Side-chain replacements in a nanobody against a Phycisphaerae DNA-binding protein

The starting design is a nanobody of 119 residues that sits across a mostly helical face of its target, a DNA-binding protein from Phycisphaerae.

Target sequence: MIEENKKPLYLGAMARCLRVPATWLRAEADAGRIPHLRAGSALLFDPEVVERIVLDRLRESSTRTKGGDE

Starting design: QVQLVESGGGLVQAGGSLRLSCAASGSTSNVVAMGWYRQAPGKQRELVAAITYGGRTDYADSVKGRFTISRDNAKNTVYLQMNSLKPGDTAVYYCNLLLFRDNRFHDYWGQGTQVTVSS

The two are predicted to dock like this:
Amino acid sequence: MIEENKKPLYLGAMARCLRVPATWLRAEADAGRIPHLRAGSALLFDPEVVERIVLDRLRESSTRTKGGDE
Amino acid sequence: QVQLVESGGGLVQAGGSLRLSCAASGSTSNVVAMGWYRQAPGKQRELVAAITYGGRTDYADSVKGRFTISRDNAKNTVYLQMNSLKPGDTAVYYCNLLLFRDNRFHDYWGQGTQVTVSS
């Protein structure tokens, strides 16, 4: 397939892949918390890198113990 | 407003298989990731497997090659296929769901389902 080739996504497509608002993703990128490249006025993201960051955040926060409702 | 319904736990002999299911209902349009954690008596809760909406997966080293996480996006359901079970896999397994709402991430947890692997 194409997993070995980078297929960068623009802000909107990356946000849709993550299921987060594009405005949030832009703020994270501007703050330097999510890696990106600039191509003119646009931001480009590597989905492998960004999704790994989400998974890593889940591992780091997983020490909470209470099962829940709501 | 998210409800998680877990099923598939139970007692199984070593070498056996179980398939856990966790169905999410309610306000589920913003699900970022789902996963399975486990906690054995006297041990800390650990991540077993997670899957993002985009399909990327992560596994604890102790289960790689034996467990497979998958997701049915149409049903907002996550599955954990557990093969080649060992007594050390005995634990309460918790479904976890991460969603983004109100400019924040929110965690939801199931009540847990017991998995017991007899030797």

Numbering is sequential along each chain and follows no antibody scheme. The structures and binding outcomes here are computational estimates, and none has been measured.

In the binder's CDR2, Thr52 and Arg56 engage target Glu51, Asp58 forms salt bridges with target Arg52 and Arg59, and all three lie against target Leu55. In CDR3, Phe100 and Phe105 cover target Val20 and Trp24, while Leu98 meets target Leu58. Binder Ser29 and Tyr53 reach Arg19 in a target loop, and framework residues Tyr37 and Leu47 rest on target Ser62 and Arg59, respectively. Each trial alters the working design, the best binder so far, and is compared with it.

Trial 1 changes aspartate 107 to alanine, and the model finds binding about as likely as before. The aspartate has no stable partner, and the alanine only grazes target Ser61. Binder Trp109 gains contact with target Ser62, while backbone hydrogen bonds to target Arg19 and Arg59 disappear. The replacement is not kept.

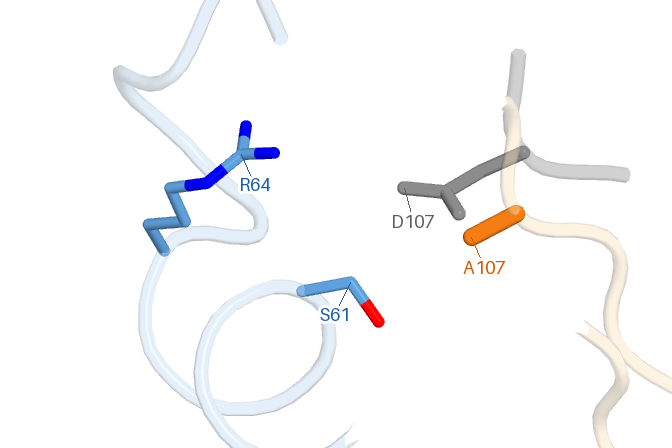
Aspartate 107 to alanine near target Ser61 and Arg64, with the old side chain gray, the new one orange and target residues blue. Dashes in these pictures mark polar contacts in a single prediction; only those that persist from model to model count as bonds in the text.

Trial 2 combines alanine 33 to proline with arginine 56 to aspartate and is less likely to bind, by the model. Ala33 lightly touches target Leu58, and Arg56 forms a salt bridge with target Glu51. The variant has no reliable placement, so its contacts are unknown. Aspartate may repel the glutamate, or proline may strain CDR1, and neither is kept.

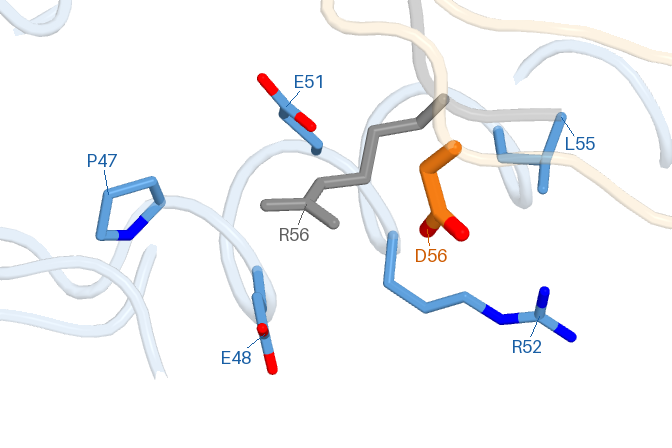
Arginine 56 to aspartate, with target Glu48, Glu51, Arg52 and Leu55.

In trial 3, tyrosine 53 to proline and glycine 55 to arginine make binding less likely in the model, and both are dropped. Tyr53 lies against target Arg19, and Gly55 just reaches target Glu51. The new arrangement is uncertain, but losing the ring or restricting the CDR2 backbone could each be costly.

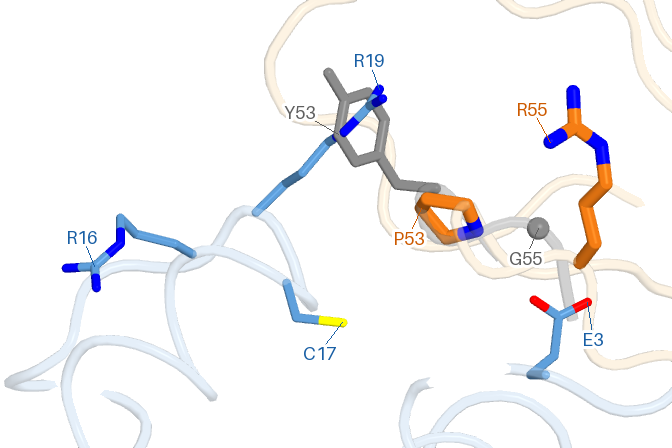
Tyrosine 53 to proline and glycine 55 to arginine, with target Arg16, Cys17 and Arg19.

Trial 4, alanine 50 to serine, leaves the predicted chance of binding about level. Alanine brushes target Leu55, whereas the more polar serine makes no lasting contact. That slight touch seems to matter little, and alanine stays.

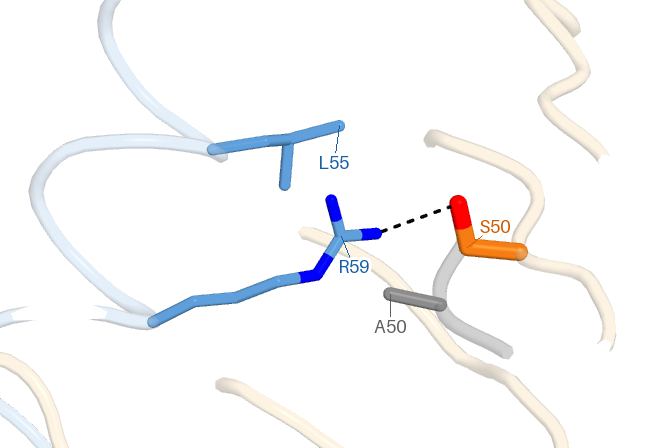
Alanine 50 to serine, with target Leu55 and Arg59.

Trial 5 takes arginine 56 to threonine and is about as likely to bind, by the model. Arginine's salt bridge and its reach to target Glu48 and Leu55 give way to a hydrogen bond and packing with target Glu51. Binder Asp58 also loses its contact with target Leu55, and binder Tyr59 its backbone bond to target Arg59. The salt bridge appears replaceable, though threonine is not adopted.

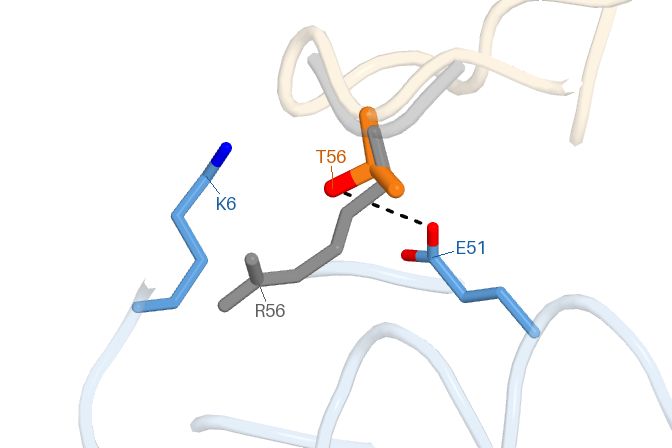
Arginine 56 to threonine, with the old binder laid onto the new pose beside target Lys6 and Glu51.

With alanine 33 to isoleucine, trial 6 is predicted to be less likely to bind and is set aside. Alanine just reaches target Leu58, and the variant cannot be placed with confidence. There may be too little room for a branched side chain.

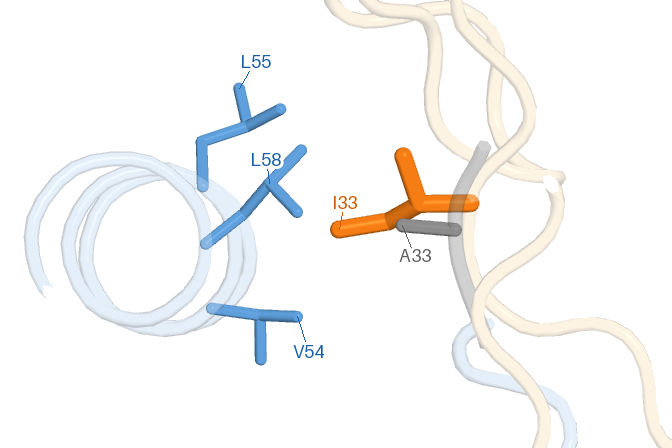
Alanine 33 to isoleucine, with target Val54, Leu55 and Leu58.

Trial 7 pairs tyrosine 53 to lysine with arginine 56 to methionine, and the model makes binding less likely. No dependable structure emerges. Lysine could put a positive charge beside target Arg19, where the ring lay, and methionine cannot replace the salt bridge to target Glu51. Either could be responsible, and neither is retained.

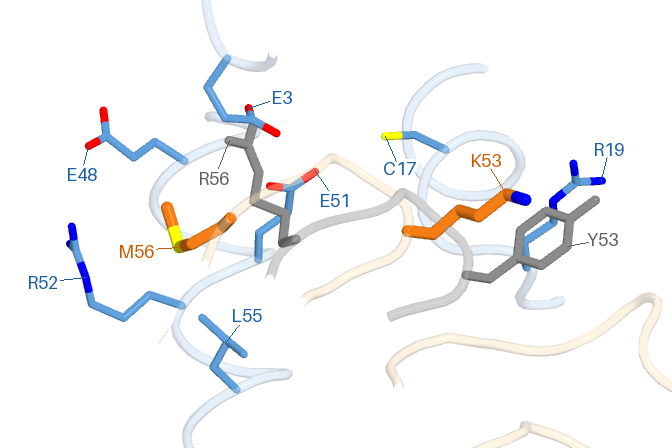
Tyrosine 53 to lysine and arginine 56 to methionine, with target Arg19, Glu48, Glu51 and Leu55.

Arginine 56 to glutamine and phenylalanine 105 to isoleucine, in trial 8, also leave the design less likely to bind, by the model. The original residues hold separate patches, around target Glu51 and on target Val20 and Trp24. With both altered and the new contacts unresolved, the loss cannot be assigned to either. The working design stands.

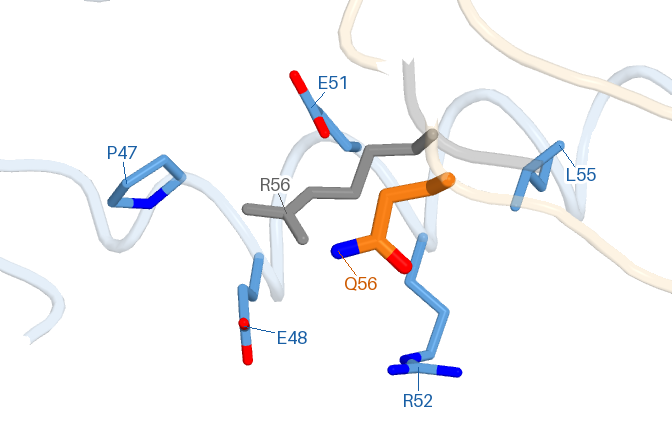
Arginine 56 to glutamine, with target Glu48, Glu51, Arg52 and Leu55.

Trial 9 makes threonine 28 to aspartate and tyrosine 53 to leucine, lowering the predicted likelihood of binding. Both old residues meet target Arg19, the threonine only faintly. An aspartate might attract that arginine, but leucine lacks tyrosine's flat aromatic face. The variant's position is too uncertain to check either idea, and it is discarded.

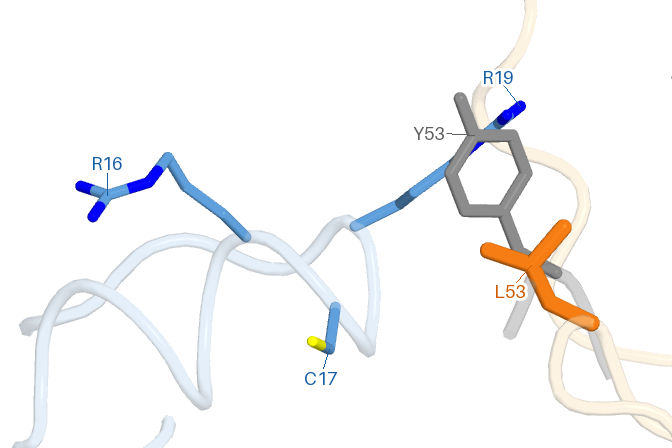
Tyrosine 53 to leucine, with target Arg16, Cys17 and Arg19.

Trial 10, valine 32 to aspartate with arginine 56 to tyrosine, is far less likely to bind, by the model. Val32 lightly touches target Leu18, Arg19, Val20 and Val54, a largely nonpolar setting where a charge may be costly to bury. Tyrosine also gives up the salt bridge to target Glu51. No trustworthy complex is available to separate these effects, and both replacements are dropped.

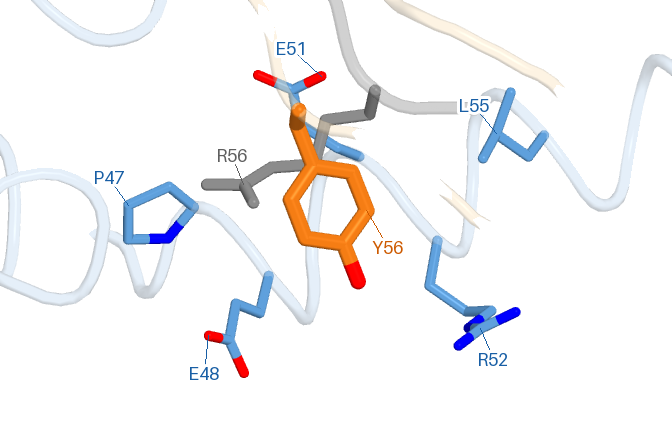
Arginine 56 to tyrosine, with target Glu48, Glu51, Arg52 and Leu55.

Trial 11 changes tyrosine 53 to glutamate alone, and binding becomes less likely in the model. Glutamate could in principle pair with target Arg19, yet the variant finds no reliable placement. This suggests that a ring against the arginine is worth more here than an opposite charge. Tyrosine stays.

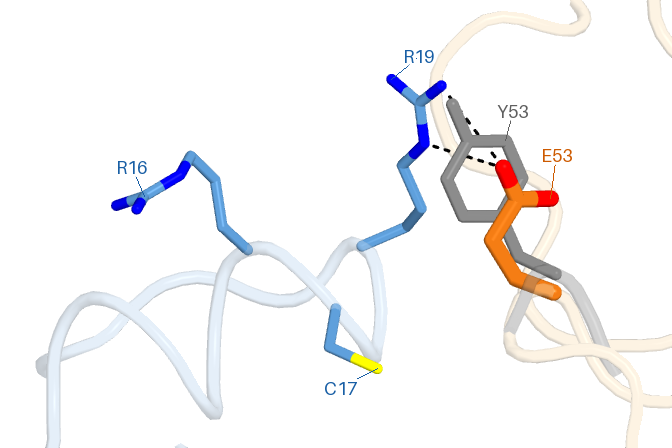
Tyrosine 53 to glutamate, with target Arg16, Cys17 and Arg19.

In trial 12, phenylalanine 100 to tyrosine and phenylalanine 105 to valine give a design the model considers less likely to bind. Both original rings cover target Val20 and Trp24, and Phe100 also meets target Pro21. The new contacts are unknown, but this hydrophobic patch may suit neither an added hydroxyl nor a smaller side chain. Both phenylalanines remain.

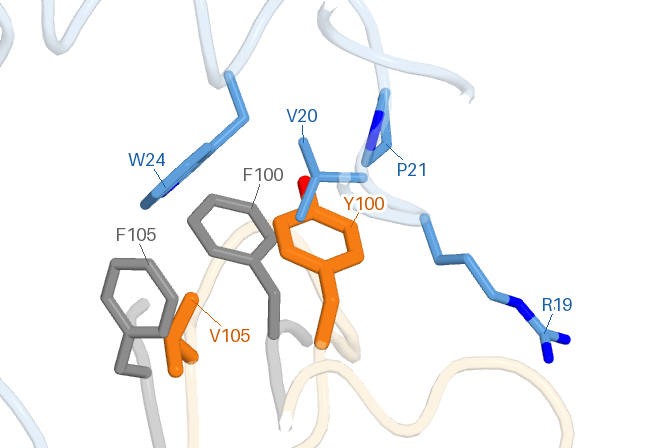
Phenylalanine 100 to tyrosine and phenylalanine 105 to valine, with target Val20, Pro21 and Trp24.

Trial 13, tyrosine 59 to tryptophan, makes little difference to the modelled likelihood of binding. A backbone hydrogen bond to target Arg59 fades to a slight touch, while binder Trp109 settles against target Ser62. These changes may offset each other, and the replacement is not kept.

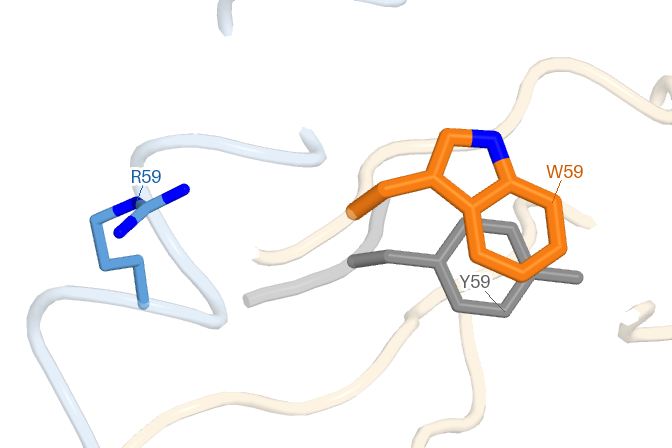
Tyrosine 59 to tryptophan, with target Arg59.

Trial 14 joins valine 31 to tyrosine with arginine 56 to serine, and the result is more likely to bind, by the model. Position 31 only grazes target Arg19 before and after. Serine lies against target Glu51 and hydrogen bonds to it, replacing arginine's salt bridge and wider contacts, and the binder shifts on the target. A short side chain may allow a better seating, but threonine made similar contacts without a gain, so neither replacement can take sole credit. Both enter the working design.

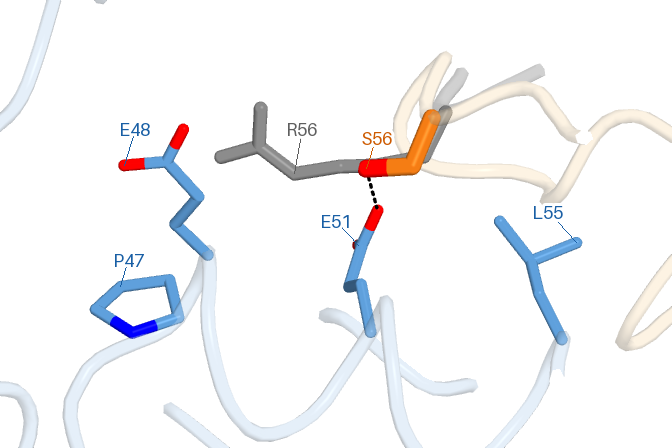
Arginine 56 to serine, with target Pro47, Glu48, Glu51 and Leu55.

In trial 15, aspartate 107 to leucine makes the design far more likely to bind, by the model. Aspartate only skims target Thr63 and Arg64, whereas leucine packs against target Ser61. Binder Tyr37 gains contacts with target Arg59 and Thr63, and binder Thr52 with target Glu51, although binder Asp58 loses its salt bridge to target Arg59. Alanine made no difference here, so leucine's nonpolar bulk may matter more than removal of the charge, though alanine was tried on an earlier design. Leucine is carried forward.

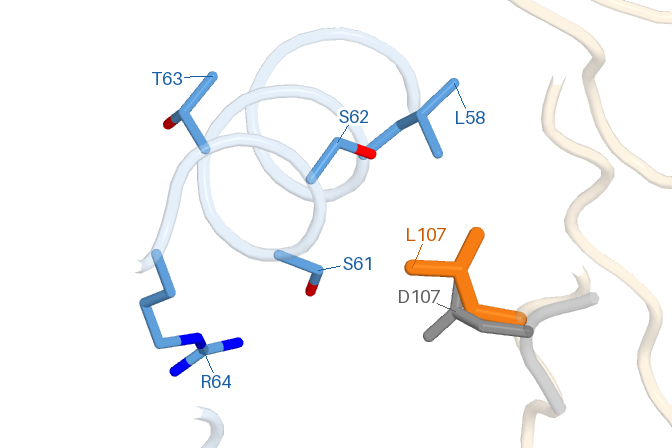
Aspartate 107 to leucine, with target Leu58, Ser61, Ser62, Thr63 and Arg64.

Trial 16 takes serine 56 to lysine, and the model finds binding far less likely. Lysine gains a salt bridge to target Glu48 and contact with target Leu55, but loses the hydrogen bond to target Glu51 and brings its charge close to target Arg52. Those costs probably outweigh the gains. Since arginine was accommodated in the starting design, the trouble may be where the charge lands. Serine stays.

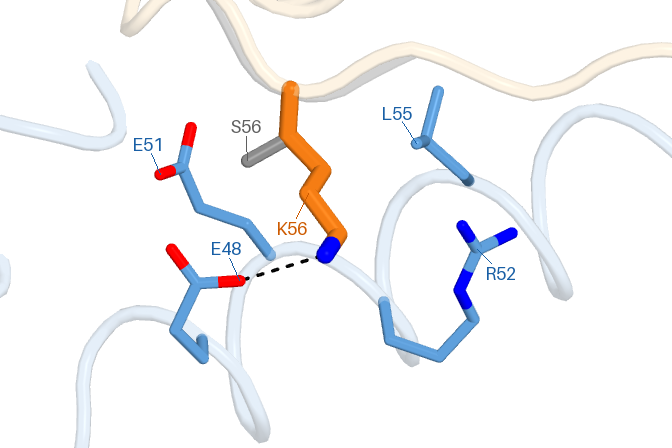
Serine 56 to lysine, with target Glu48, Glu51, Arg52 and Leu55.

After tyrosine 53 to tryptophan in trial 17, binding is about equally likely, by the model. Either ring lies against target Arg19, consistent with a preference for an aromatic face at this position. The working design keeps tyrosine.

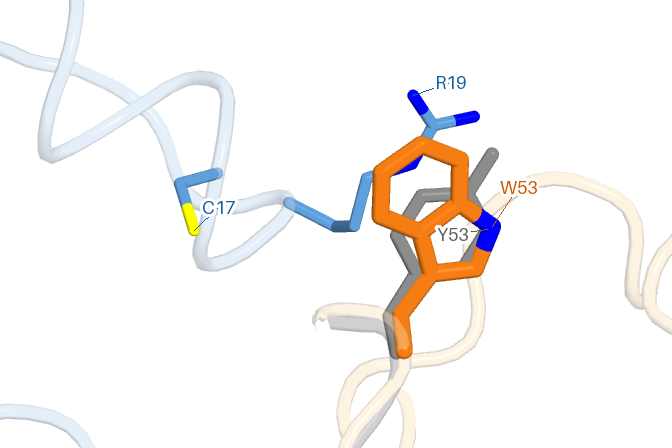
Tyrosine 53 to tryptophan, with target Cys17 and Arg19.

Trial 18 changes serine 29 to aspartate, with essentially no change in the predicted chance of binding. Both make a backbone hydrogen bond to target Arg19, and the added charge yields no salt bridge. Serine is retained.

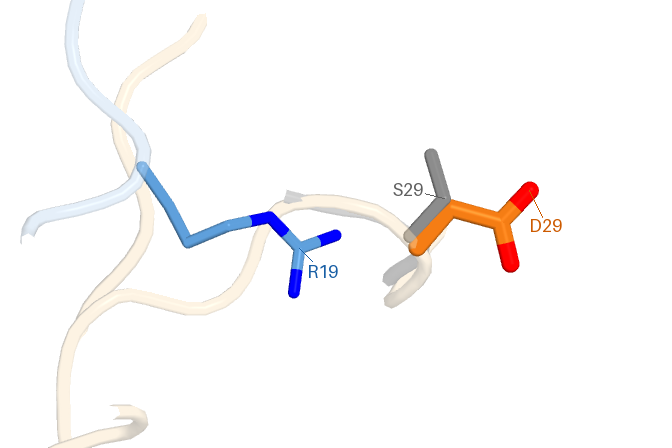
Serine 29 to aspartate, with target Arg19.

Trial 19, methionine 34 to arginine, is more likely to bind, by the model, and is carried forward. Both residues have only marginal contact with target Leu58, so the contacts do not explain the gain.

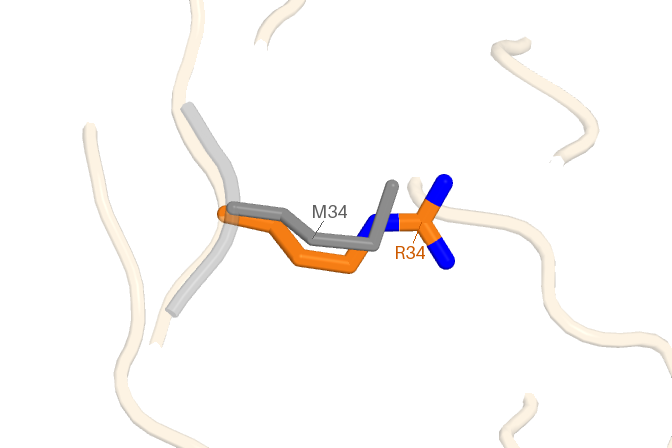
Methionine 34 to arginine, with no target residue near enough to be drawn.

The best design overall carries valine 31 to tyrosine, methionine 34 to arginine, arginine 56 to serine and aspartate 107 to leucine. By the model, it is far more likely to bind than the starting design, and its interface is confidently predicted.

Final design: QVQLVESGGGLVQAGGSLRLSCAASGSTSNYVARGWYRQAPGKQRELVAAITYGGSTDYADSVKGRFTISRDNAKNTVYLQMNSLKPGDTAVYYCNLLLFRDNRFHLYWGQGTQVTVSS

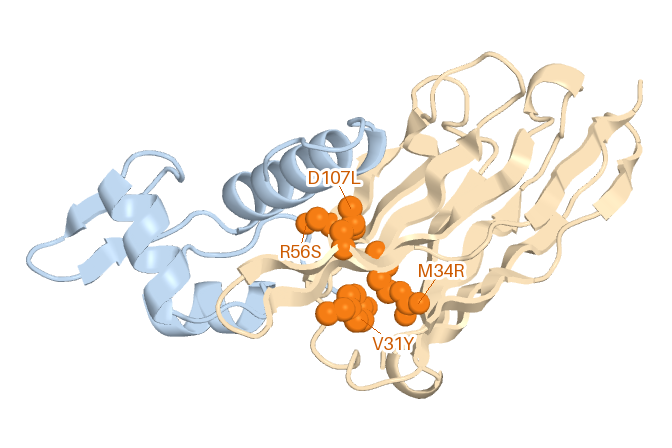
The final complex, with the target pale blue, the binder pale orange and side chains that differ from the start as orange spheres.

Against this target, the predictions favor a binder with hydrophobic contacts from CDR3: Phe100 and Phe105 over target Val20 and Trp24, Leu98 on target Leu58, and Leu107 on target Ser61, the last giving the largest gain. Nearby, binder Tyr37, Arg45, Asn96 and Trp109 gather around target Ser62. Target Arg19 is best served by an aromatic residue at binder position 53, supported by binder Asn30 and Val32. Target Glu51 suits small hydrogen-bonding partners, binder Thr52 and Ser56, while binder Asp58 pairs with target Arg52. Binder Arg34 is favored for unclear reasons, and Tyr31 was tested only alongside Ser56.

The predictions disfavor glutamate at binder position 53, isoleucine at 33 and especially lysine at 56. On the weaker evidence of paired replacements, they also argue against a charge at 32, other nonaromatic residues at 53 and smaller side chains at 105. A nearby opposite charge on the target is not, by itself, enough to make a charged replacement favorable.